Engineer: The target is a DUF2835 domain-containing protein from a Gammaproteobacteria bacterium, possibly just one domain of it. Its sequence is: MTRIRFSLSLPAETYRRYYQGQVNMVQVKSLDGQRLRFPASILRPYLSHTGVSGLFELEFDENQRFVSLKRLASA

The starting binder is a nanobody, numbered sequentially along its chain: QVQLQESGGGLVQPGGSLRLSCAASGFSLSLIDMRWYRQAPGEEREFVAFISWDGGSTNYADSVKGRFTISRDNGKNTLYLQMNSLKPEDTAVYFCVAERMIGGPSWGQGTQVTVSS

This is the structural model for those sequences.
């Protein structure tokens, strides 16, 4: 199991314009400097009228398969 | 231990067809965008085809559009390139590329395609 943390702050307009599509990808740098790339759709449970923001943690299994995305703290 | 292995290359006459495969091991292709690139001798690598993680979006270089078809089978952890109406200018080493979720893209070792009369 691998866990990697990142911060994200996407205003609602930015999310609607660039990340609403099923195939659209989010690219961010983790707190420890790694490039992360994942479908924007996994952020949808955290979408509000103001957008998506907070401190998040991605979890992967031993085959680098996505297990979960959790918000650890709100913005 | 993350690997992409291409296969299906070979020698073919102009107008012929080949189907390339790219098998992933050590990681899952789910949630990962995939691409094919090619490189002819003495040239830089060039984009050939793209397929999104869910298969819903594809894109092709103008030079291959209408002749090549990219596809994926996530159950077999494999990417494909069907190449039809092959021309001498398609001669190159073909690489698959996985846009992994962590750490950037991974490249395969390549498979040679030679189109010659």
């Amino acid at each position: 199991m691998t866990r990697i943390r990142f911060s994200l702050s996407l205003p609602a307009e930015t999310y609607r314009r660039y990340y609403q599509g099923q195939v659209n990808m989010v690219q961010v740098k983790s707190l420890d400097g790694q490039r992360l790339r994942f479908p924007a759709s996994i952020l949808r449970p955290y979408l509000s009228h103001t957008g998506v923001s907070g401190l998040f943690e991605l979890e992967f299994d031993e085959n680098q398969r996505f297990v979960s995305l959790k918000r650890l703290a709100s913005a | 231990q993350v690997q992409l292995q291409e296969s299906g290359g070979g020698l073919v006459q102009p107008g012929g067809s080949l189907r390339l495969s790219c098998a992933a091991s050590g990681f899952s292709l789910s949630l990962i965008d995939m691409r094919w690139y090619r490189q002819a001798p003495g040239e830089e690598r060039e984009f050939v085809a793209f397929i999104s993680w869910d298969g819903g979006s594809t894109n092709y270089a103008d030079s291959v559009k209408g002749r090549f078809t990219i596809s994926r089978d996530n159950g077999k952890n494999t990417l494909y390139l069907q190449m039809n109406s092959l021309k001498p200018e398609d001669t190159a080493v073909y690489f698959c590329v996985a846009e992994r979720m962590i750490g950037g893209p991974s490249w395969g070792q390549g498979t040679q395609v030679t189109v010659s009369s």

Where is the site?

Analyst: Mainly along the target's strand from Gln34 to Pro39, with neighbouring strands and the loops around Val23 and Arg65. Every structure and binding outcome here comes from computation, not measurement.

Engineer: Do Ser30Arg in CDR1 and Gly56Ser in CDR2 improve binding?

Analyst: Yes, an improvement is predicted, and this design becomes the parent. Ser30 only grazes the target's Arg65, whereas Arg30 brings a like charge close to it. Ser56 brushes the target's Val23, where glycine has no lasting contact. These contacts don't explain the gain, and neither mutation can be credited alone.

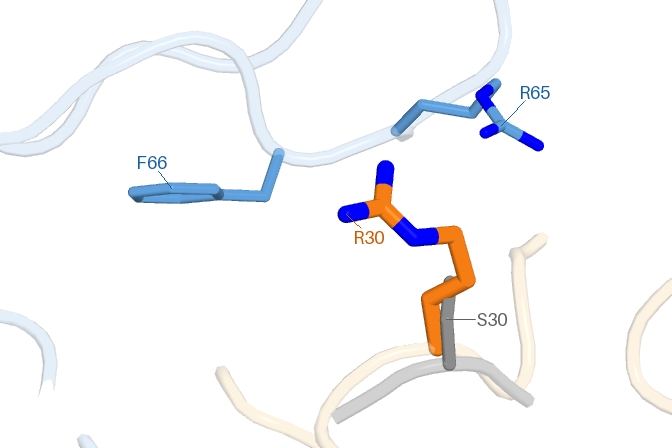
Ser30Arg near the target's Arg65 and Phe66, with the old side chain gray, the new one orange and target residues blue. Dashes in these pictures mark polar contacts in a single prediction; the discussion ignores those that don't recur across predictions.

Engineer: What would you expect from Met101Tyr with Ile102Gly, in CDR3?

Analyst: Expect much weaker binding, with no reliable pose. In the parent, Met101 forms a backbone hydrogen bond with the target's Arg37 and nestles against Phe38, Phe60 and Phe66, while Ile102 meets Ile4, Gln34 and Phe60. Tyrosine may fit that greasy patch poorly, and glycine has no side chain to cover it.

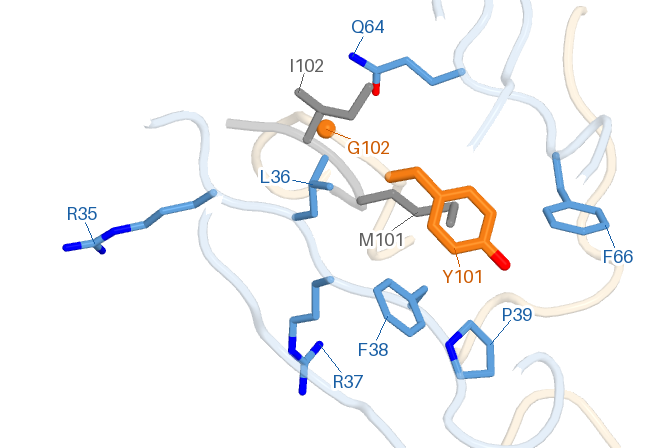
Met101Tyr and Ile102Gly, with target residues including Arg37, Phe38 and Phe66.

Engineer: Do Asp33Leu in CDR1 and Glu99Asp in CDR3 compromise recognition?

Analyst: Yes, severely in the prediction, which finds no dependable complex. Asp33 lies against the target's Met25 and forms a salt bridge with Arg37, which Glu99 also touches. Leucine cannot make that bridge, and aspartate shortens the reach of position 99. Either could matter.

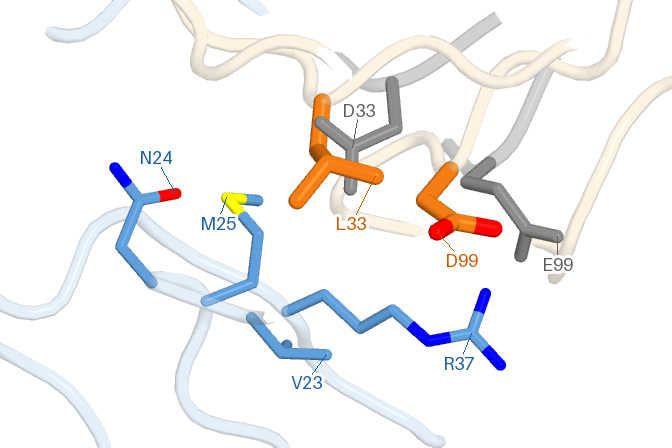
Asp33Leu and Glu99Asp, with the target's Val23, Met25 and Arg37.

Engineer: What outcome would you anticipate for Gly104Ile, in CDR3?

Analyst: A steep predicted decline, without a trustworthy pose. Gly104 only skims the target's Arg35, so lost contact is an unlikely explanation. The loop may need glycine's backbone freedom.

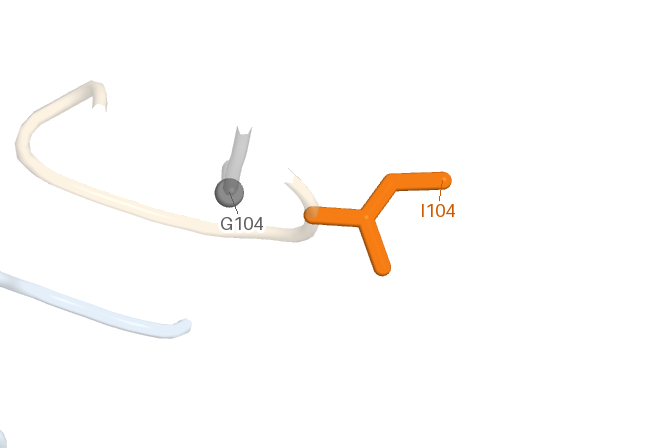
Gly104Ile laid onto the parent's pose, with no target residue close enough to draw.

Engineer: What consequence does Asp33Ile have together with Arg100Leu, in CDR3?

Analyst: Predicted binding becomes far weaker, and the docking is uncertain. Arg100 has only glancing contact with the target's Arg37 and Gln64. Isoleucine at 33 removes the charge that pairs with Arg37, a plausible cause, though the mutations aren't separated.

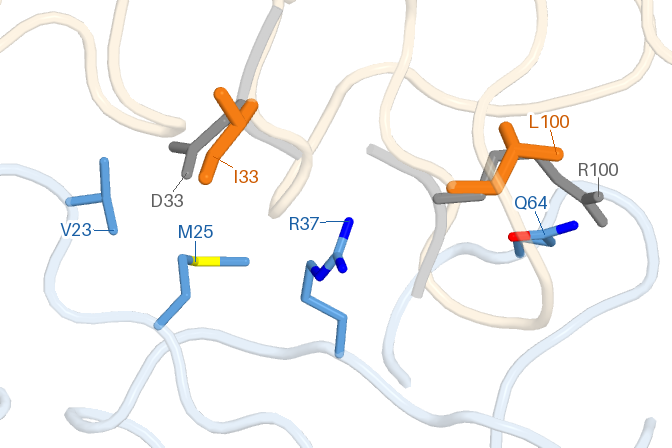
Asp33Ile and Arg100Leu, with the target's Met25, Arg37 and Gln64.

Engineer: Are Ser28Glu in CDR1 and Asp54Thr in CDR2 an improvement?

Analyst: No, predicted binding is neither better nor worse, so the parent stays. Like serine, Glu28 rests on the target's Arg65 without a salt bridge. Thr54 settles against Val23, where aspartate just brushes Gln22 and Val23. The binder's Trp53 trades packing on Gln22 for a hydrogen bond to Val23's backbone, and Arg30 no longer sits close to Arg65.

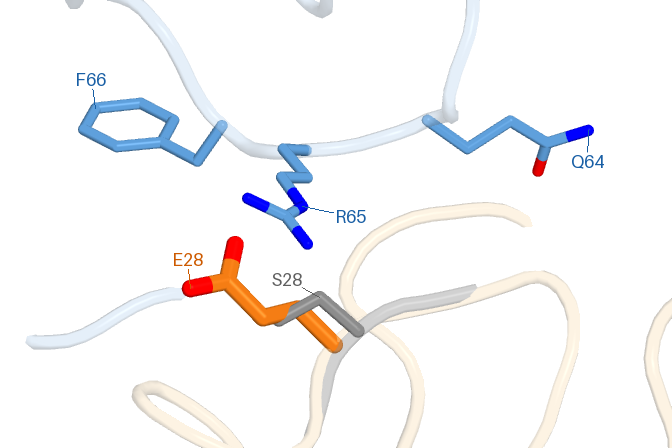
Ser28Glu beside the target's Gln64, Arg65 and Phe66.

Engineer: What would you expect from Arg100Glu with Gly104Asp?

Analyst: Expect a large loss of binding, with no clear placement. Both original residues touch the target only lightly. Acids might seem suited to its nearby Arg35 and Arg37, but replacing Gly104 may again disturb CDR3.

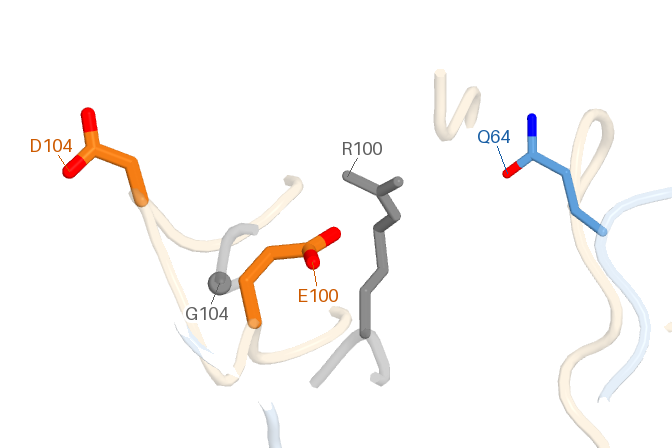
Arg100Glu and Gly104Asp laid onto the parent's pose, near the target's Gln64.

Engineer: Does Trp53Thr, in CDR2, compromise recognition?

Analyst: Yes, predicted recognition suffers badly, and no convincing pose emerges. Trp53 lies against the target's Gln22 and Pro39 and hydrogen-bonds to Gln22's backbone. Threonine is probably too small to span that surface.

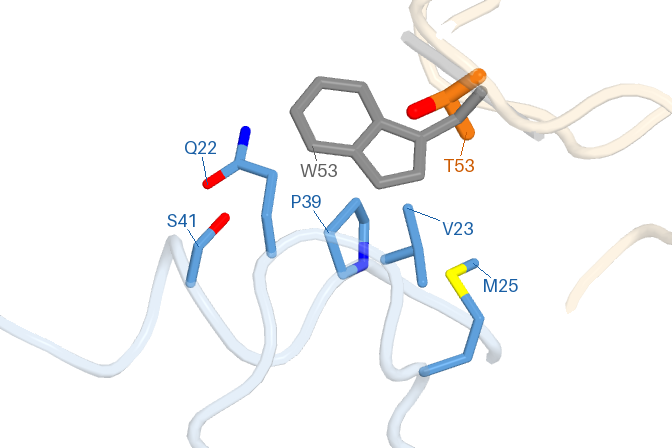
Trp53Thr laid onto the parent's pose, with the target's Gln22, Val23 and Pro39.

Engineer: What would you anticipate for Trp53Ile?

Analyst: A sharp predicted decline, again without a credible complex. Isoleucine is hydrophobic, but lacks the broad ring that covers the target's Gln22 and Pro39, and has no side-chain hydrogen-bond donor. Greasiness alone seems insufficient.

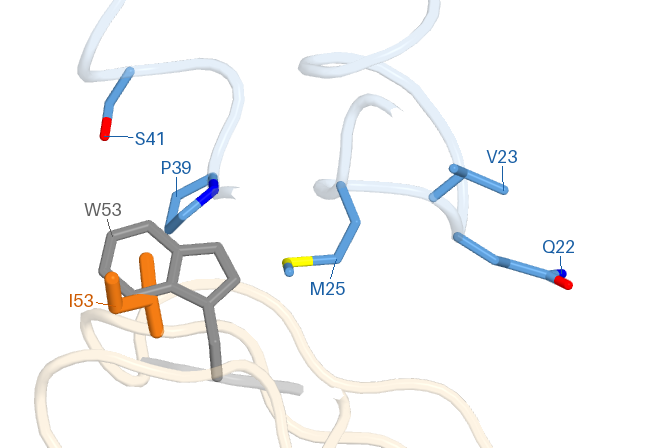
Trp53Ile with the target's Gln22, Met25 and Pro39.

Engineer: What consequence does Ser56Ile have together with Met101Tyr?

Analyst: Modelled binding becomes much weaker, with the pose unresolved. Ser56 has little contact to lose at the target's Val23, whereas Met101 sits among its phenylalanines. Tyr101 is common to two failing designs, which makes it the likelier cause, though it never appears alone.

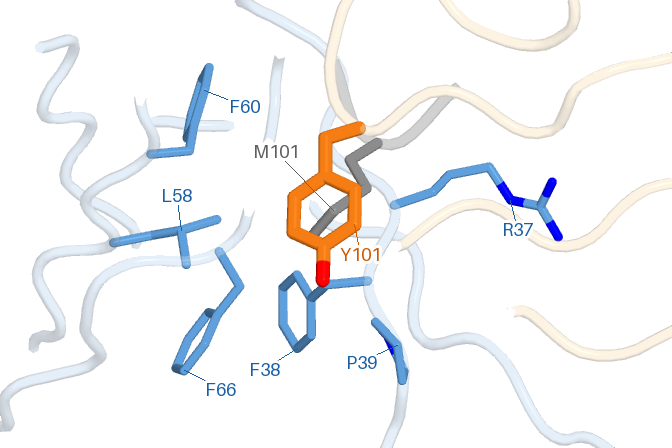
Met101Tyr with the target's Phe38, Phe60 and Phe66.

Engineer: Do Arg30Leu and Met101Phe improve binding?

Analyst: No, a major regression is predicted, with no secure docking. Leu30 removes the like charge beside the target's Arg65, and Phe101 lacks tyrosine's hydroxyl, yet the design still fails. The phenylalanine patch may prefer flexible methionine to a rigid ring, but Leu30 could contribute.

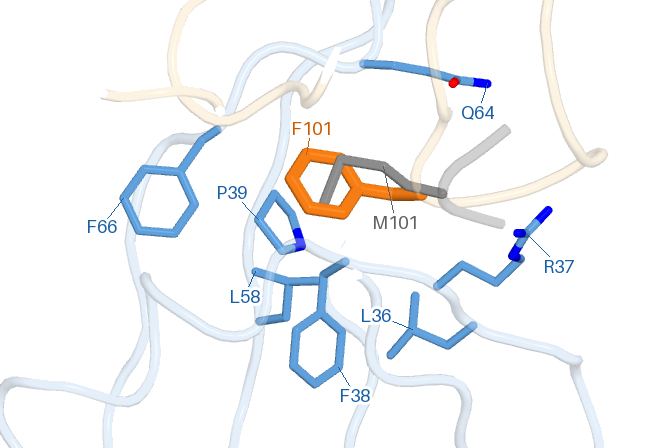
Met101Phe with the target's Arg37, Phe38 and Phe66.

Engineer: What would you expect from Asp33Glu?

Analyst: Expect stronger binding, probably, and this becomes the parent. Glu33 keeps the contact with the target's Met25 and the salt bridge to Arg37. The binder's own Arg35 is no longer close to that Arg37, and Trp53 gains packing on Val23. The longer acid may hold the bridge at a spacing that eases repulsion.

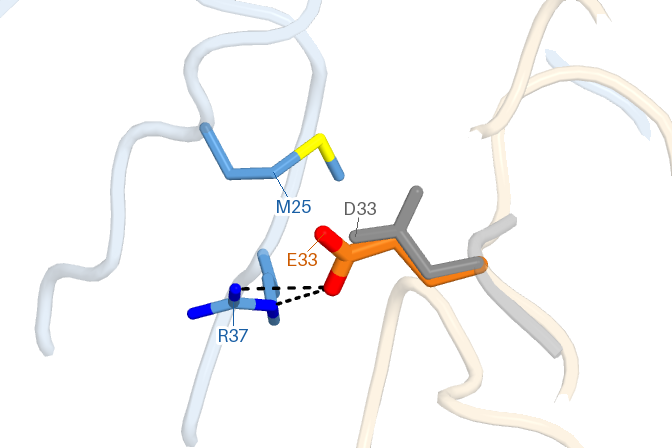
Asp33Glu beside the target's Met25 and Arg37.

Engineer: Do Ser28Asp and Ile32Thr, both in CDR1, compromise recognition?

Analyst: No, predicted recognition is essentially unaffected, and the parent stays. Asp28 still leans on the target's Arg65 but loses serine's backbone hydrogen bond with Asn63. Neither residue at 32 holds a contact with the target, and Met101 slips off Phe38.

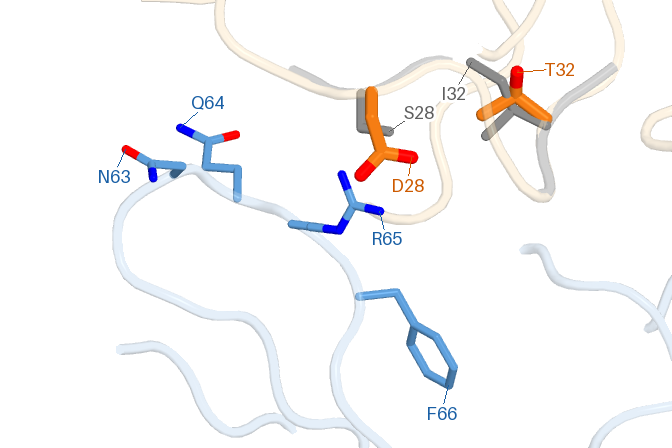
Ser28Asp and Ile32Thr, with the target's Asn63, Gln64 and Arg65.

Engineer: What would you anticipate for Ser28Asp alone?

Analyst: Essentially no predicted change, so it isn't kept. Packing on the target's Arg65 remains, no salt bridge forms, and the bond to Asn63 again disappears, suggesting that it is dispensable.

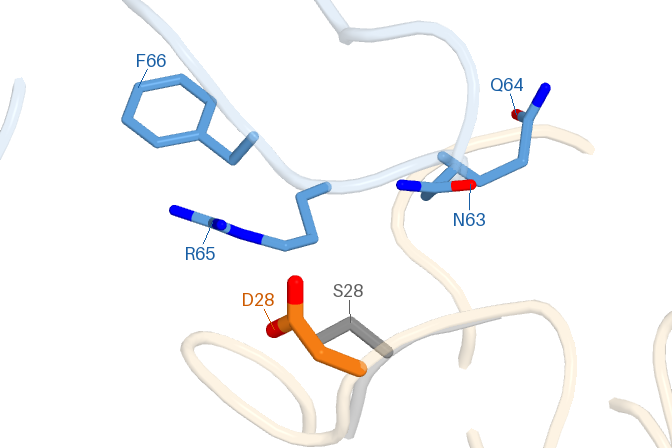
Ser28Asp beside the target's Asn63, Arg65 and Phe66.

Engineer: What consequence does Glu33Phe have?

Analyst: Predicted binding becomes far weaker, and no pose is reliable. A ring might suit the target's Met25, but cannot replace the salt bridge with Arg37. This single mutation supports the idea that position 33 needs an acid.

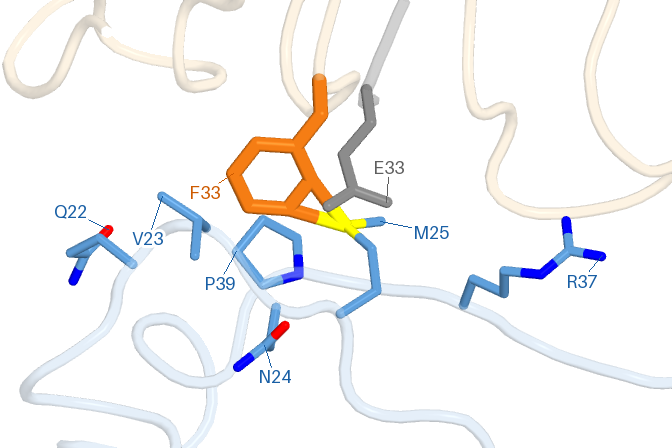
Glu33Phe with the target's Met25, Arg37 and Pro39.

Engineer: Are Ser28Gly and Leu31Val, in CDR1, an improvement?

Analyst: No, the prediction is a large regression, with the binder's placement in doubt. Leu31 reaches the target's Pro39 and Phe66, and shorter valine may not. Glycine could also loosen the loop where Ser28 meets Asn63 and Arg65.

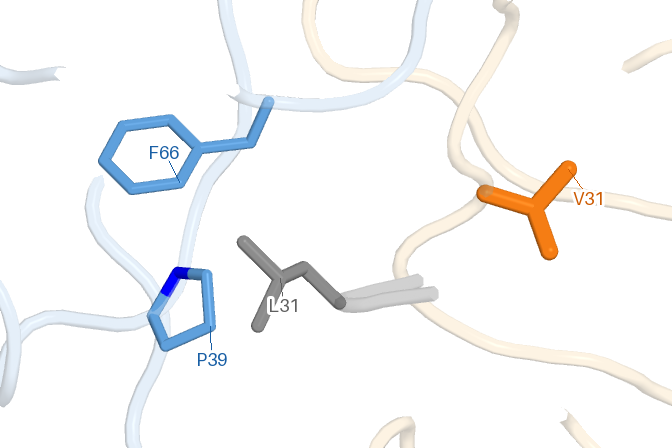
Leu31Val laid onto the parent's pose, with the target's Pro39 and Phe66.

Engineer: What would you expect from Arg30Tyr?

Analyst: Expect roughly unchanged binding, so the parent stands. Tyrosine replaces the like-charge encounter with packing on the target's Arg65 and Phe66. Ser28 gains a hydrogen bond to Arg65, while Trp53 loses contact with Val23. These changes may offset each other.

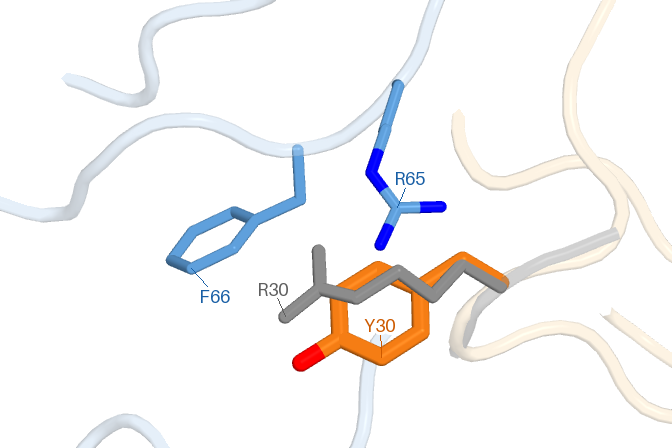
Arg30Tyr beside the target's Arg65 and Phe66.

Engineer: Which design is best overall?

Analyst: The one carrying Ser30Arg, Asp33Glu and Gly56Ser, predicted to bind far better than the start, with a confidently modelled interface: QVQLQESGGGLVQPGGSLRLSCAASGFSLRLIEMRWYRQAPGEEREFVAFISWDGSSTNYADSVKGRFTISRDNGKNTLYLQMNSLKPEDTAVYFCVAERMIGGPSWGQGTQVTVSS

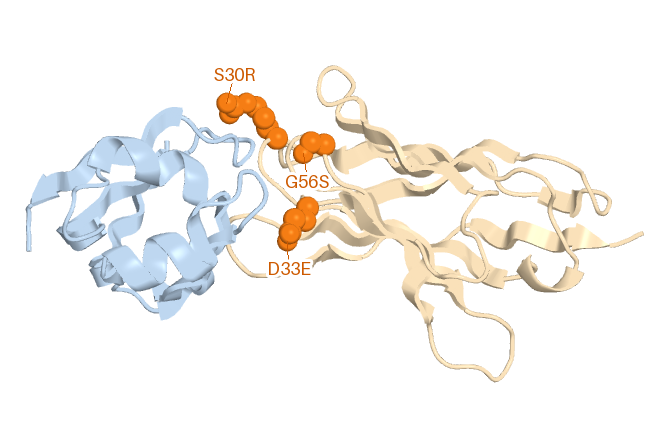
The final complex, with the target pale blue, the binder pale orange and side chains differing from the start as orange spheres.

Engineer: What does this target want from a binder?

Analyst: The predictions favor an acid at binder position 33, preferably glutamate, facing the target's Arg37, and tryptophan at 53 over Val23, Met25 and Pro39. CDR3 pairs with the target's strand through backbone hydrogen bonds from Arg100, Met101 and Gly103, while Glu99 forms a salt bridge with the target's Arg35. The binder's aliphatic Leu31, Met101 and Ile102 cover the hydrophobic surface around Phe60 and Phe66, and seem best kept, though they change only in paired mutations.

Positions 28 and 30 tolerate some variety, but acids at 28 bring no predicted gain. Avoid hydrophobic residues at 33, smaller ones at 53, replacing Gly104 and, more tentatively, aromatic rings at 101.